# Fitting a nanobody to a CRM domain-containing protein

A surface that mixes exposed hydrophobic side chains with carboxylates poses a chemical problem: a binder must cover the former without stranding the latter away from water or a polar partner. The target here, a CRM domain-containing protein from Pseudomonadota, presents such a surface where helices meet a loop. All binding labels below rest on scoring the interfaces of predicted structures, so neither structures nor outcomes are measured.

Target sequence: MLNLSVSQRLELKGRAHALKPVVIIGNAGLTPAVLDEIERSLKSHDLLKIRVMNDDRELRESMLQEICEVLKAGPVQHIGKMLVVYRPLQTPIAKTPKRPKGKQLTKKQLASRN

Starting nanobody: EVQLLESGGGEVQPGGSLRLSCAASGFTISTKWMSWYRQAPGKQREWVSTIKLRDRTEYAESVKGRFTISRDNAKNTLYLQMSSLRAEDTAVYYCAKTFLGDKNFGEDAVLYWGQGTLVTVKP

Backbone model:
Amino acid sequence: MLNLSVSQRLELKGRAHALKPVVIIGNAGLTPAVLDEIERSLKSHDLLKIRVMNDDRELRESMLQEICEVLKAGPVQHIGKMLVVYRPLQTPIAKTPKRPKGKQLTKKQLASRN
Amino acid sequence: EVQLLESGGGEVQPGGSLRLSCAASGFTISTKWMSWYRQAPGKQREWVSTIKLRDRTEYAESVKGRFTISRDNAKNTLYLQMSSLRAEDTAVYYCAKTFLGDKNFGEDAVLYWGQGTLVTVKP
């Protein structure tokens, strides 16, 4: 998972205030399909708000940690039923410098797509 | 990098006991849903047992009362204690990390698989 400094987290919490949740984790929980959806959103947005329908705070915190471990993101916030995660947008990295350059994803991230 | 490494498989007589271990690296198992699956020759892989938050446990009906799932969080290791073993328990046993909150235990609930350890119950 991505480590965030105290100052990074404070800045990101400020940005997160205005965000609306773009992913919902329903009663089926943190499924492969939900992880694929979060991954797709993180490819376009560095900061993401996720709503969790489950009432168990300990389970929601475990989901936050698991999302960040799997997707190499940083946990920003867990307030109520909202989780906030951060992952810097991935700049294209040339394995061989050819044009055009595209995003490079890990094998797991590609395998988790819908 | 995540790895799940099973050990403790082998040959055992009917009625015997065996303890499987699964050493996890790259994540902490203490808050996760950890599972055992097994695959008998020529059959689909099937769910055996899951340990959840607060060490709540679930078992397939075929193994209830004979198998016990547990974990040692200090060693980051999952266990399956098998007793009263039968010929139909012969299979490759897989350690798995399953997604949180999944209500079914099919293979599609698994995030990481181990390599498997063979258990053979001799006739």

Numbering is sequential along each chain and follows no antibody scheme. At the start, binder Lys32 forms a salt bridge with target Glu69, binder Arg54 with target Asp56 and Glu58, and binder Lys97 with target Glu66. Binder Leu53, Phe99 and Leu100 supply nonpolar packing, while the CDR3 backbone hydrogen-bonds to the target loop. Each step mutates the parent sequence, meaning the best design so far, and is compared with it.

## Step 1. T98A and L100R

With T98A and L100R, the design ranks lower. In the parent, binder Thr98 grazes target Glu66, while binder Leu100 lies against target Leu59, Ser62, Met63 and Glu66. The variant cannot be placed reliably, so its contacts are unknown. Arginine may suit this partly nonpolar patch poorly, although the two mutations are not separated.

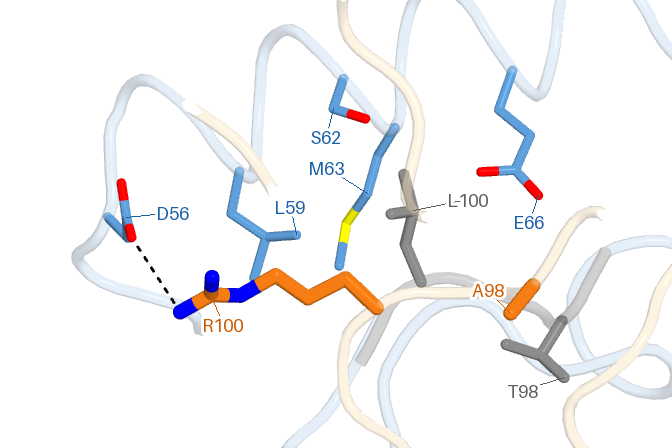
L100R and T98A are shown near target Leu59, Ser62, Met63 and Glu66, with old side chains gray, new ones orange and target residues blue. The close-ups each come from a single predicted structure, whose polar contacts are dashed; only those that persist from model to model count as bonds in the text.

## Step 2. F99Y and K103L

F99Y and K103L together lower the predicted affinity. Binder Phe99 originally covers target Leu30, Thr31, Pro32 and Leu35, and binder Lys103 just reaches target Asn27. Again the model yields no dependable arrangement. Burying a tyrosine hydroxyl among mostly nonpolar groups could be costly, but K103L may also contribute.

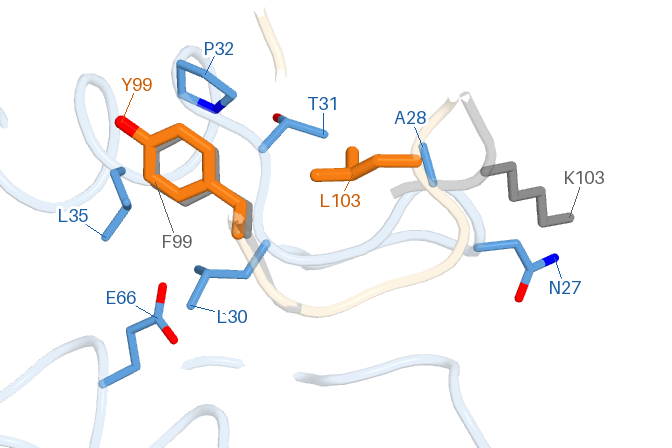
F99Y and K103L appear beside target Asn27, Leu30, Thr31, Pro32 and Leu35.

## Step 3. K32R and K103T

Combining K32R with K103T leaves the rank about the same. Binder Arg32 keeps the salt bridge to target Glu69 and adds Glu66, whereas binder Thr103 has no lasting contact. The nanobody shifts, and its Thr31 gains a backbone hydrogen bond to target Ser62. The added polar contacts bring no net benefit, and the starting design remains the parent.

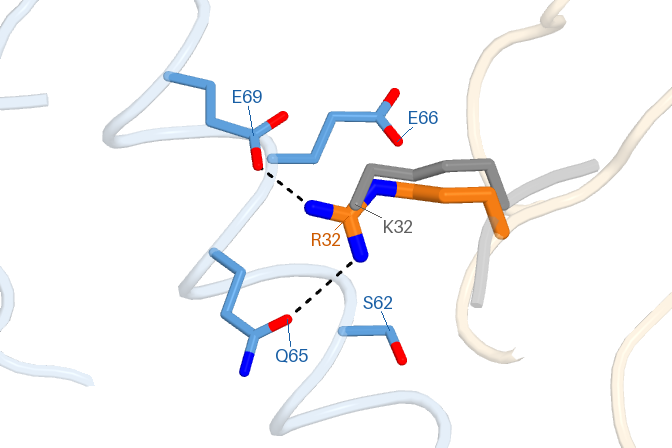
K32R is drawn with target Ser62, Gln65, Glu66 and Glu69.

## Step 4. D102T

D102T ranks higher and becomes the parent sequence. Binder Asp102 shares a backbone hydrogen bond with target Ala28, whereas threonine only skims target Asn27, Ala28 and Gly29. Elsewhere, binder Arg56 pairs with target Asp56 and binder Leu111 meets target Pro32, while binder Phe99 leaves target Leu35. Removing a carboxylate near an acidic surface plausibly outweighs the lost bond.

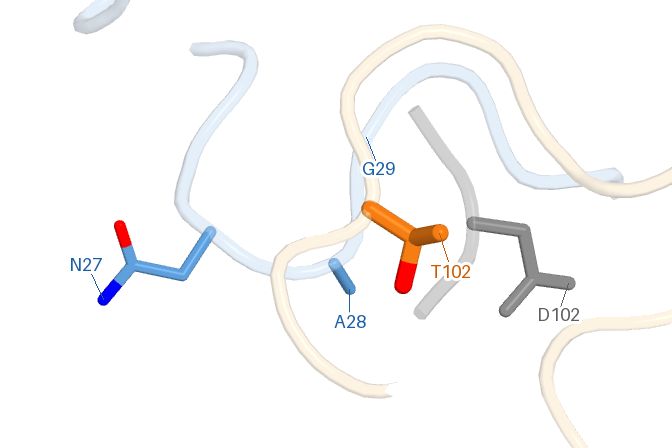
D102T is shown alongside target Asn27, Ala28 and Gly29.

## Step 5. R56K

R56K scores about level with the parent and is not retained. The salt bridge from binder Arg56 to target Asp56 disappears, as does the contact of binder Leu111 with target Pro32, and lysine finds no stable partner. These contacts therefore seem unlikely to explain the preceding gain.

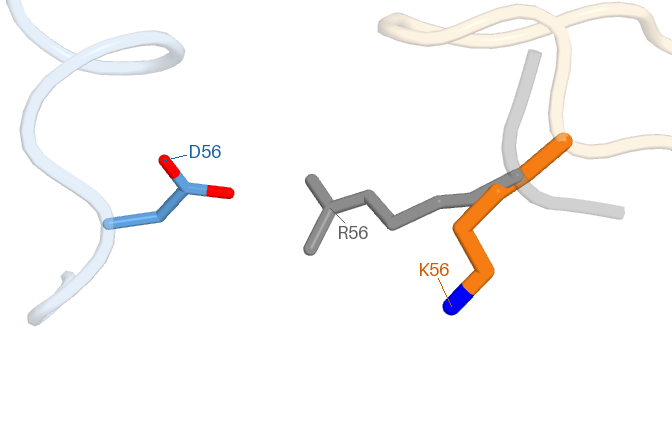
Binder mutation R56K is drawn with target Asp56.

## Step 6. T102N

After T102N, predicted affinity is essentially unchanged, so threonine stays. Asparagine likewise touches the target loop only lightly, from Ala28 to Thr31. Binder Phe99 regains target Leu35 and binder Leu100 adds a backbone hydrogen bond to target Glu66, while binder Leu111 loses target Pro32. Asparagine resembles an uncharged aspartate, so the tie supports the charge interpretation of step 4.

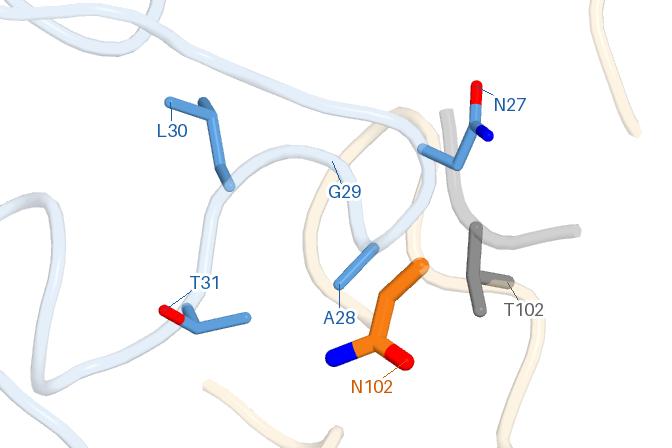
T102N appears beside the target stretch from Asn27 to Thr31.

## Step 7. G101N and L111F

The G101N and L111F variant is inferior by the score. Binder Gly101 lies close to target Asn27, Gly29, Leu59 and Met63, but asparagine brushes only target Ala28. At binder position 111, phenylalanine exchanges target Pro32 for Leu35, Glu66 and Val70. Both replacements are larger, and either could displace CDR3 from its preferred seat.

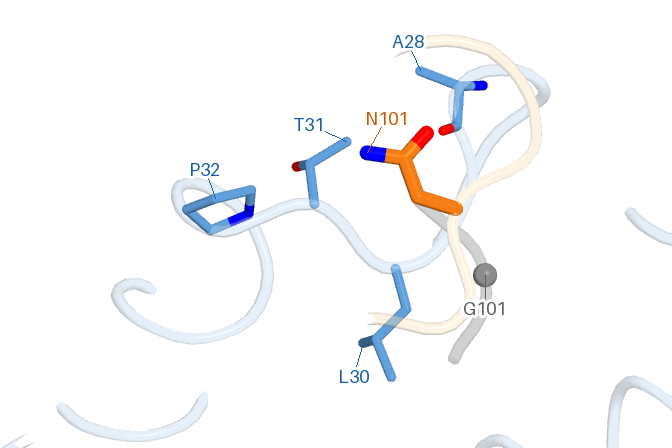
G101N is shown near target Ala28, Leu30, Thr31 and Pro32, with the old binder superimposed on the new pose.

## Step 8. K97H

With K97H, predicted affinity falls. The salt bridge from binder Lys97 to target Glu66 becomes a hydrogen bond, and binder Leu111 loses target Pro32. Histidine is shorter than lysine and mostly uncharged at neutral pH, so in this parent it is probably a poorer partner for the carboxylate.

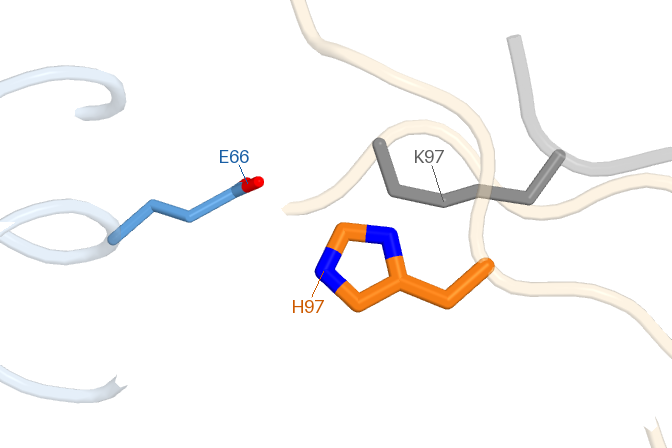
K97H is drawn with target Glu66.

## Step 9. T31N and W33Y

Together, T31N and W33Y are superior by the score, and both are carried forward. Binder residue 31 still grazes target Ser62, and binder Tyr33 rests on target Leu59 as tryptophan does. Binder Arg56 loses target Asp56, and binder Leu111 loses target Pro32. The contacts do not explain the gain or show which mutation supplies it.

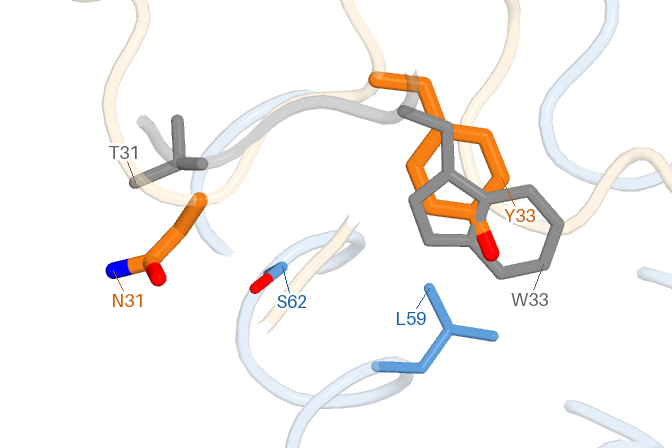
W33Y and T31N appear with target Leu59 and Ser62.

## Step 10. N31Q and F99A

N31Q with F99A ranks far higher, giving a new parent sequence. Binder Gln31 remains peripheral, brushing target Glu58 as well as Ser62. Binder Ala99 keeps target Leu30 and Thr31 but gives up Pro32. Meanwhile, binder Thr102 hydrogen-bonds to the backbone of target Ala28, and binder Lys103 settles against target Asn27 with a hydrogen bond between their backbones. Removing the ring may let CDR3 fit the target loop more closely, although N31Q could share the credit.

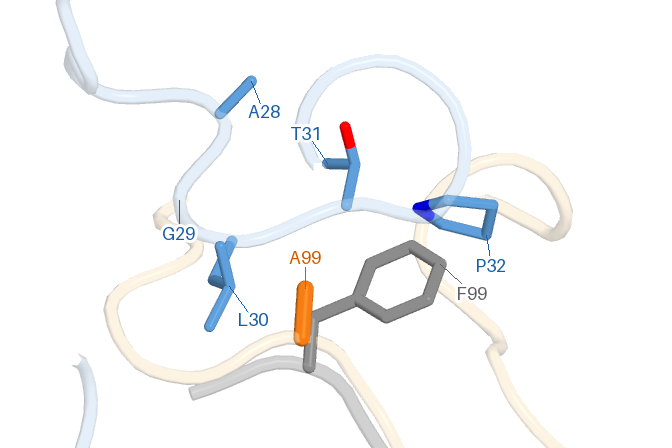
F99A is shown beside the target stretch from Ala28 to Pro32.

## Step 11. Q31S and K97H

Q31S and K97H make little difference to the rank, and neither is kept. Binder Ser31 skims only target Ser62, binder His97 again replaces the salt bridge to target Glu66 with a hydrogen bond, and binder Leu111 loses target Thr31. The contrast with step 8 suggests that this parent depends less on that salt bridge, or that Q31S compensates.

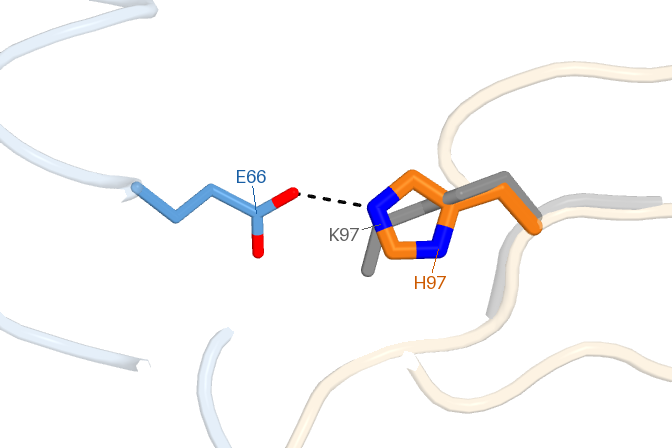
K97H appears next to target Glu66.

## Step 12. L100K

L100K ranks below the parent. Lysine preserves leucine's packing and its backbone hydrogen bond to target Leu30. It also packs against target Leu30, hydrogen-bonds to Ser62 and forms a salt bridge with Glu66. Binder Arg54 gains packing on target Glu58, but binder Leu111 loses target Thr31 and Leu35. Stripping water from a charge beside target Leu59 and Met63 probably costs more than the new bonds repay, which also fits the arginine result in step 1.

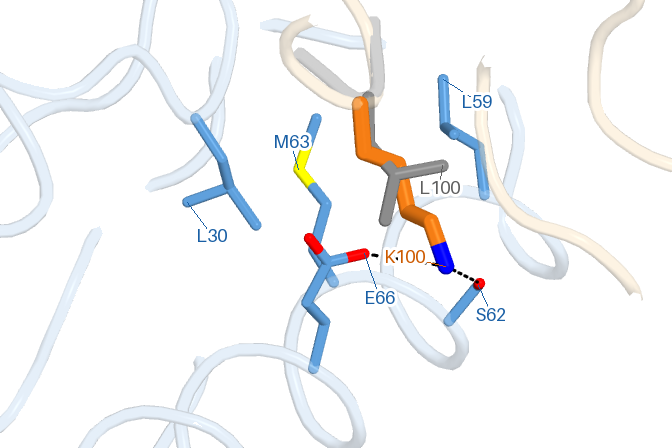
L100K is drawn among target Leu30, Leu59, Ser62, Met63 and Glu66.

## Step 13. D108T

Predicted affinity holds steady with D108T, and the parent is retained. Both aspartate and threonine make only glancing contact with target Thr31 and Pro32. The same substitution helps at binder position 102, so the value of removing a negative charge appears to depend on its location.

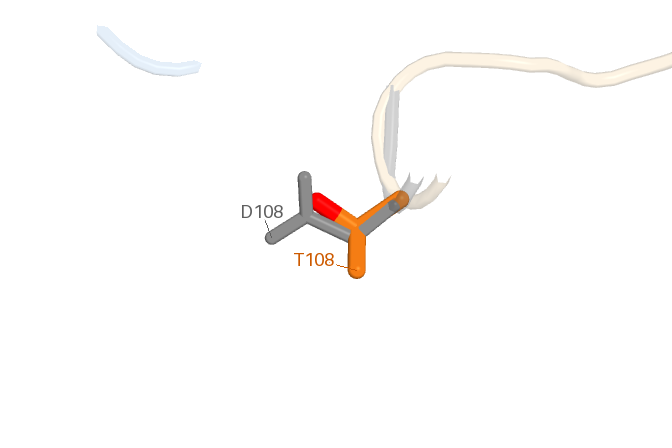
D108T is shown with no target residue near enough to be drawn.

## Step 14. T102N and K103E

The T102N and K103E variant roughly ties with the parent and is set aside. Binder Asn102 preserves the hydrogen bond to the backbone of target Ala28. Binder Glu103 lets go of target Asn27, and binder Leu111 loses target Thr31. The Asn27 contacts gained in step 10 thus seem dispensable, at least in this combination.

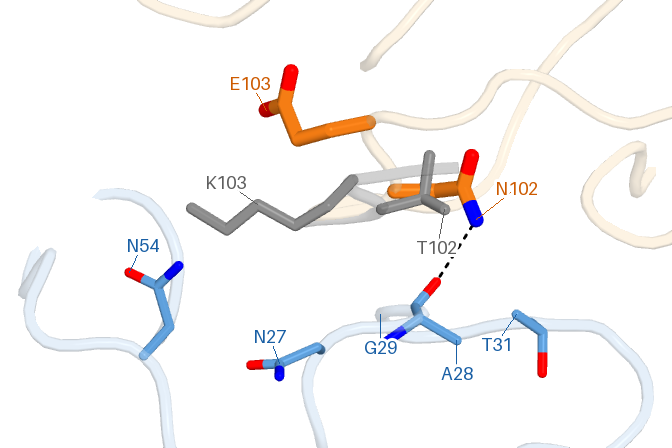
T102N and K103E appear near target Asn27, Ala28, Gly29, Thr31 and Asn54.

## Step 15. A99Y and K103P

With A99Y and K103P, predicted affinity falls sharply. Binder Tyr99 reaches target Pro32 as well as Leu30 and Thr31, while binder Pro103 trades target Asn27 for Ala28. Binder Thr102, Tyr33 and Leu111 lose their respective interactions with target Ala28, Leu59 and Thr31, though binder Gln31 gains a backbone hydrogen bond to target Ser62. Renewed bulk may spoil the loop's fit, but so might proline, which restricts the backbone and lacks an amide hydrogen.

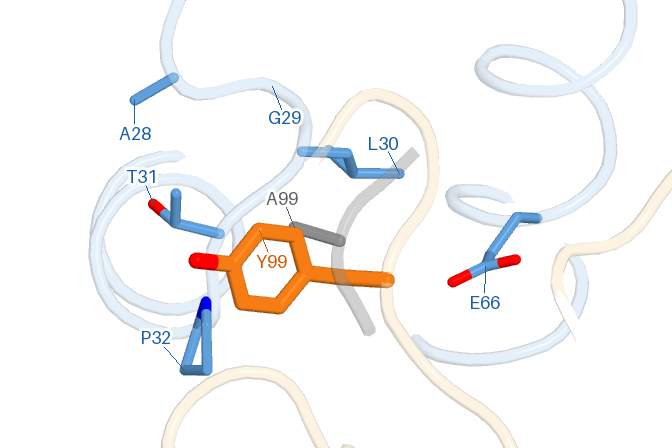
A99Y is drawn with target Ala28 through Pro32 and Glu66.

## Step 16. R54V

R54V alone ranks far lower. The salt bridges from binder Arg54 to target Asp56 and Glu58 vanish, and the nanobody docks differently, with valine against target Leu30, Thr31, Pro32 and Leu35. Arginine's long, positively charged side chain can span neighboring carboxylates, and it probably helps to orient the whole binder.

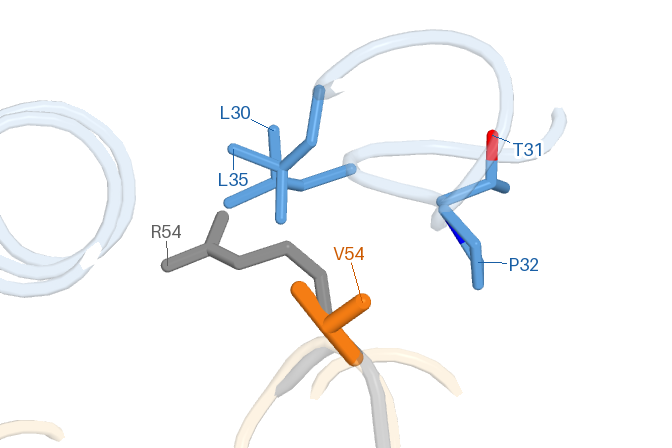
R54V is shown with target Leu30, Thr31, Pro32 and Leu35, with the old binder overlaid on the new pose.

## Step 17. G101N and L111V

Pairing G101N with L111V is markedly inferior by the score. In place of glycine's light contacts, binder Asn101 hydrogen-bonds to target Asn54 and presses on Leu59. Binder Val111 keeps target Pro32 and Leu35 but loses Thr31. Binder Gln31 and Leu100 gain interactions with target Ser62 and Leu30, respectively, while binder Tyr33 and Lys103 lose target Leu59 and Asn27. Both variants containing G101N rank lower, suggesting a need for glycine's small size or flexibility, although both also replace binder Leu111.

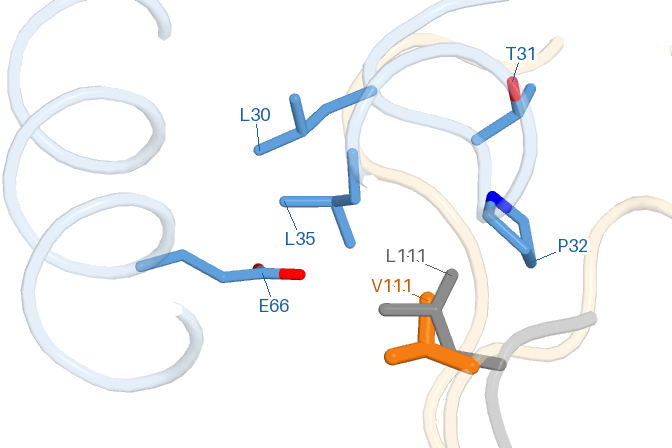
L111V appears beside target Leu30, Thr31, Pro32, Leu35 and Glu66.

## Step 18. Y33A and R54F

Y33A and R54F produce a large drop in predicted affinity. Binder Ala33 no longer reaches target Leu59, and binder Phe54 lies against target Glu58 without pairing with its charge or that of target Asp56. This agrees with step 16, although losing the tyrosine ring may add to the penalty.

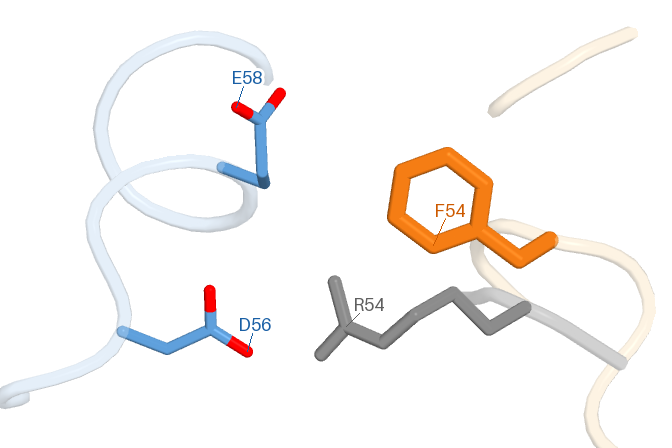
R54F is drawn with target Asp56 and Glu58.

## What the target wants from a binder

The best design is the one from step 10, which differs from the start by T31Q, W33Y, F99A and D102T. It ranks far higher than the start, and its interface is predicted with confidence.

Final nanobody: EVQLLESGGGEVQPGGSLRLSCAASGFTISQKYMSWYRQAPGKQREWVSTIKLRDRTEYAESVKGRFTISRDNAKNTLYLQMSSLRAEDTAVYYCAKTALGTKNFGEDAVLYWGQGTLVTVKP

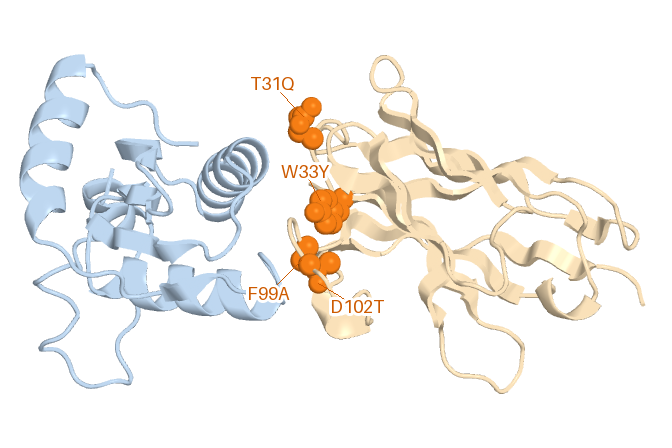
The whole final complex is shown with the target pale blue, the binder pale orange and side chains that differ from the start as orange spheres.

The predictions favor a nonpolar center flanked by positive charges. Binder Leu100 covers the target helix around Leu59 and Met63 while its backbone bonds to target Leu30. The binder's aromatic Tyr33 and aliphatic Leu53 also meet target Leu59, and binder Leu111 covers target Thr31, Pro32 and Leu35. Among the charges, binder Arg54 has the clearest support, opposite target Asp56 and Glu58. Lysine is the safer choice at binder position 97, opposite target Glu66, although its advantage varies with the surrounding sequence.

Along the target loop, the favored binder residues are compact: alanine at 99, glycine at 101 and a neutral threonine or asparagine at 102. The evidence for positions 99 and 101 comes only from paired mutations. Binder positions 31, 56 and 108 appear more tolerant.

The predictions argue against a positive charge at binder position 100, aspartate at 102 and a hydrophobic replacement for Arg54, and more tentatively against bulk at 99 or 101. Additional contacts alone are a poor guide, because the modelled benefit of a polar group seems to depend on where it sits and what it displaces.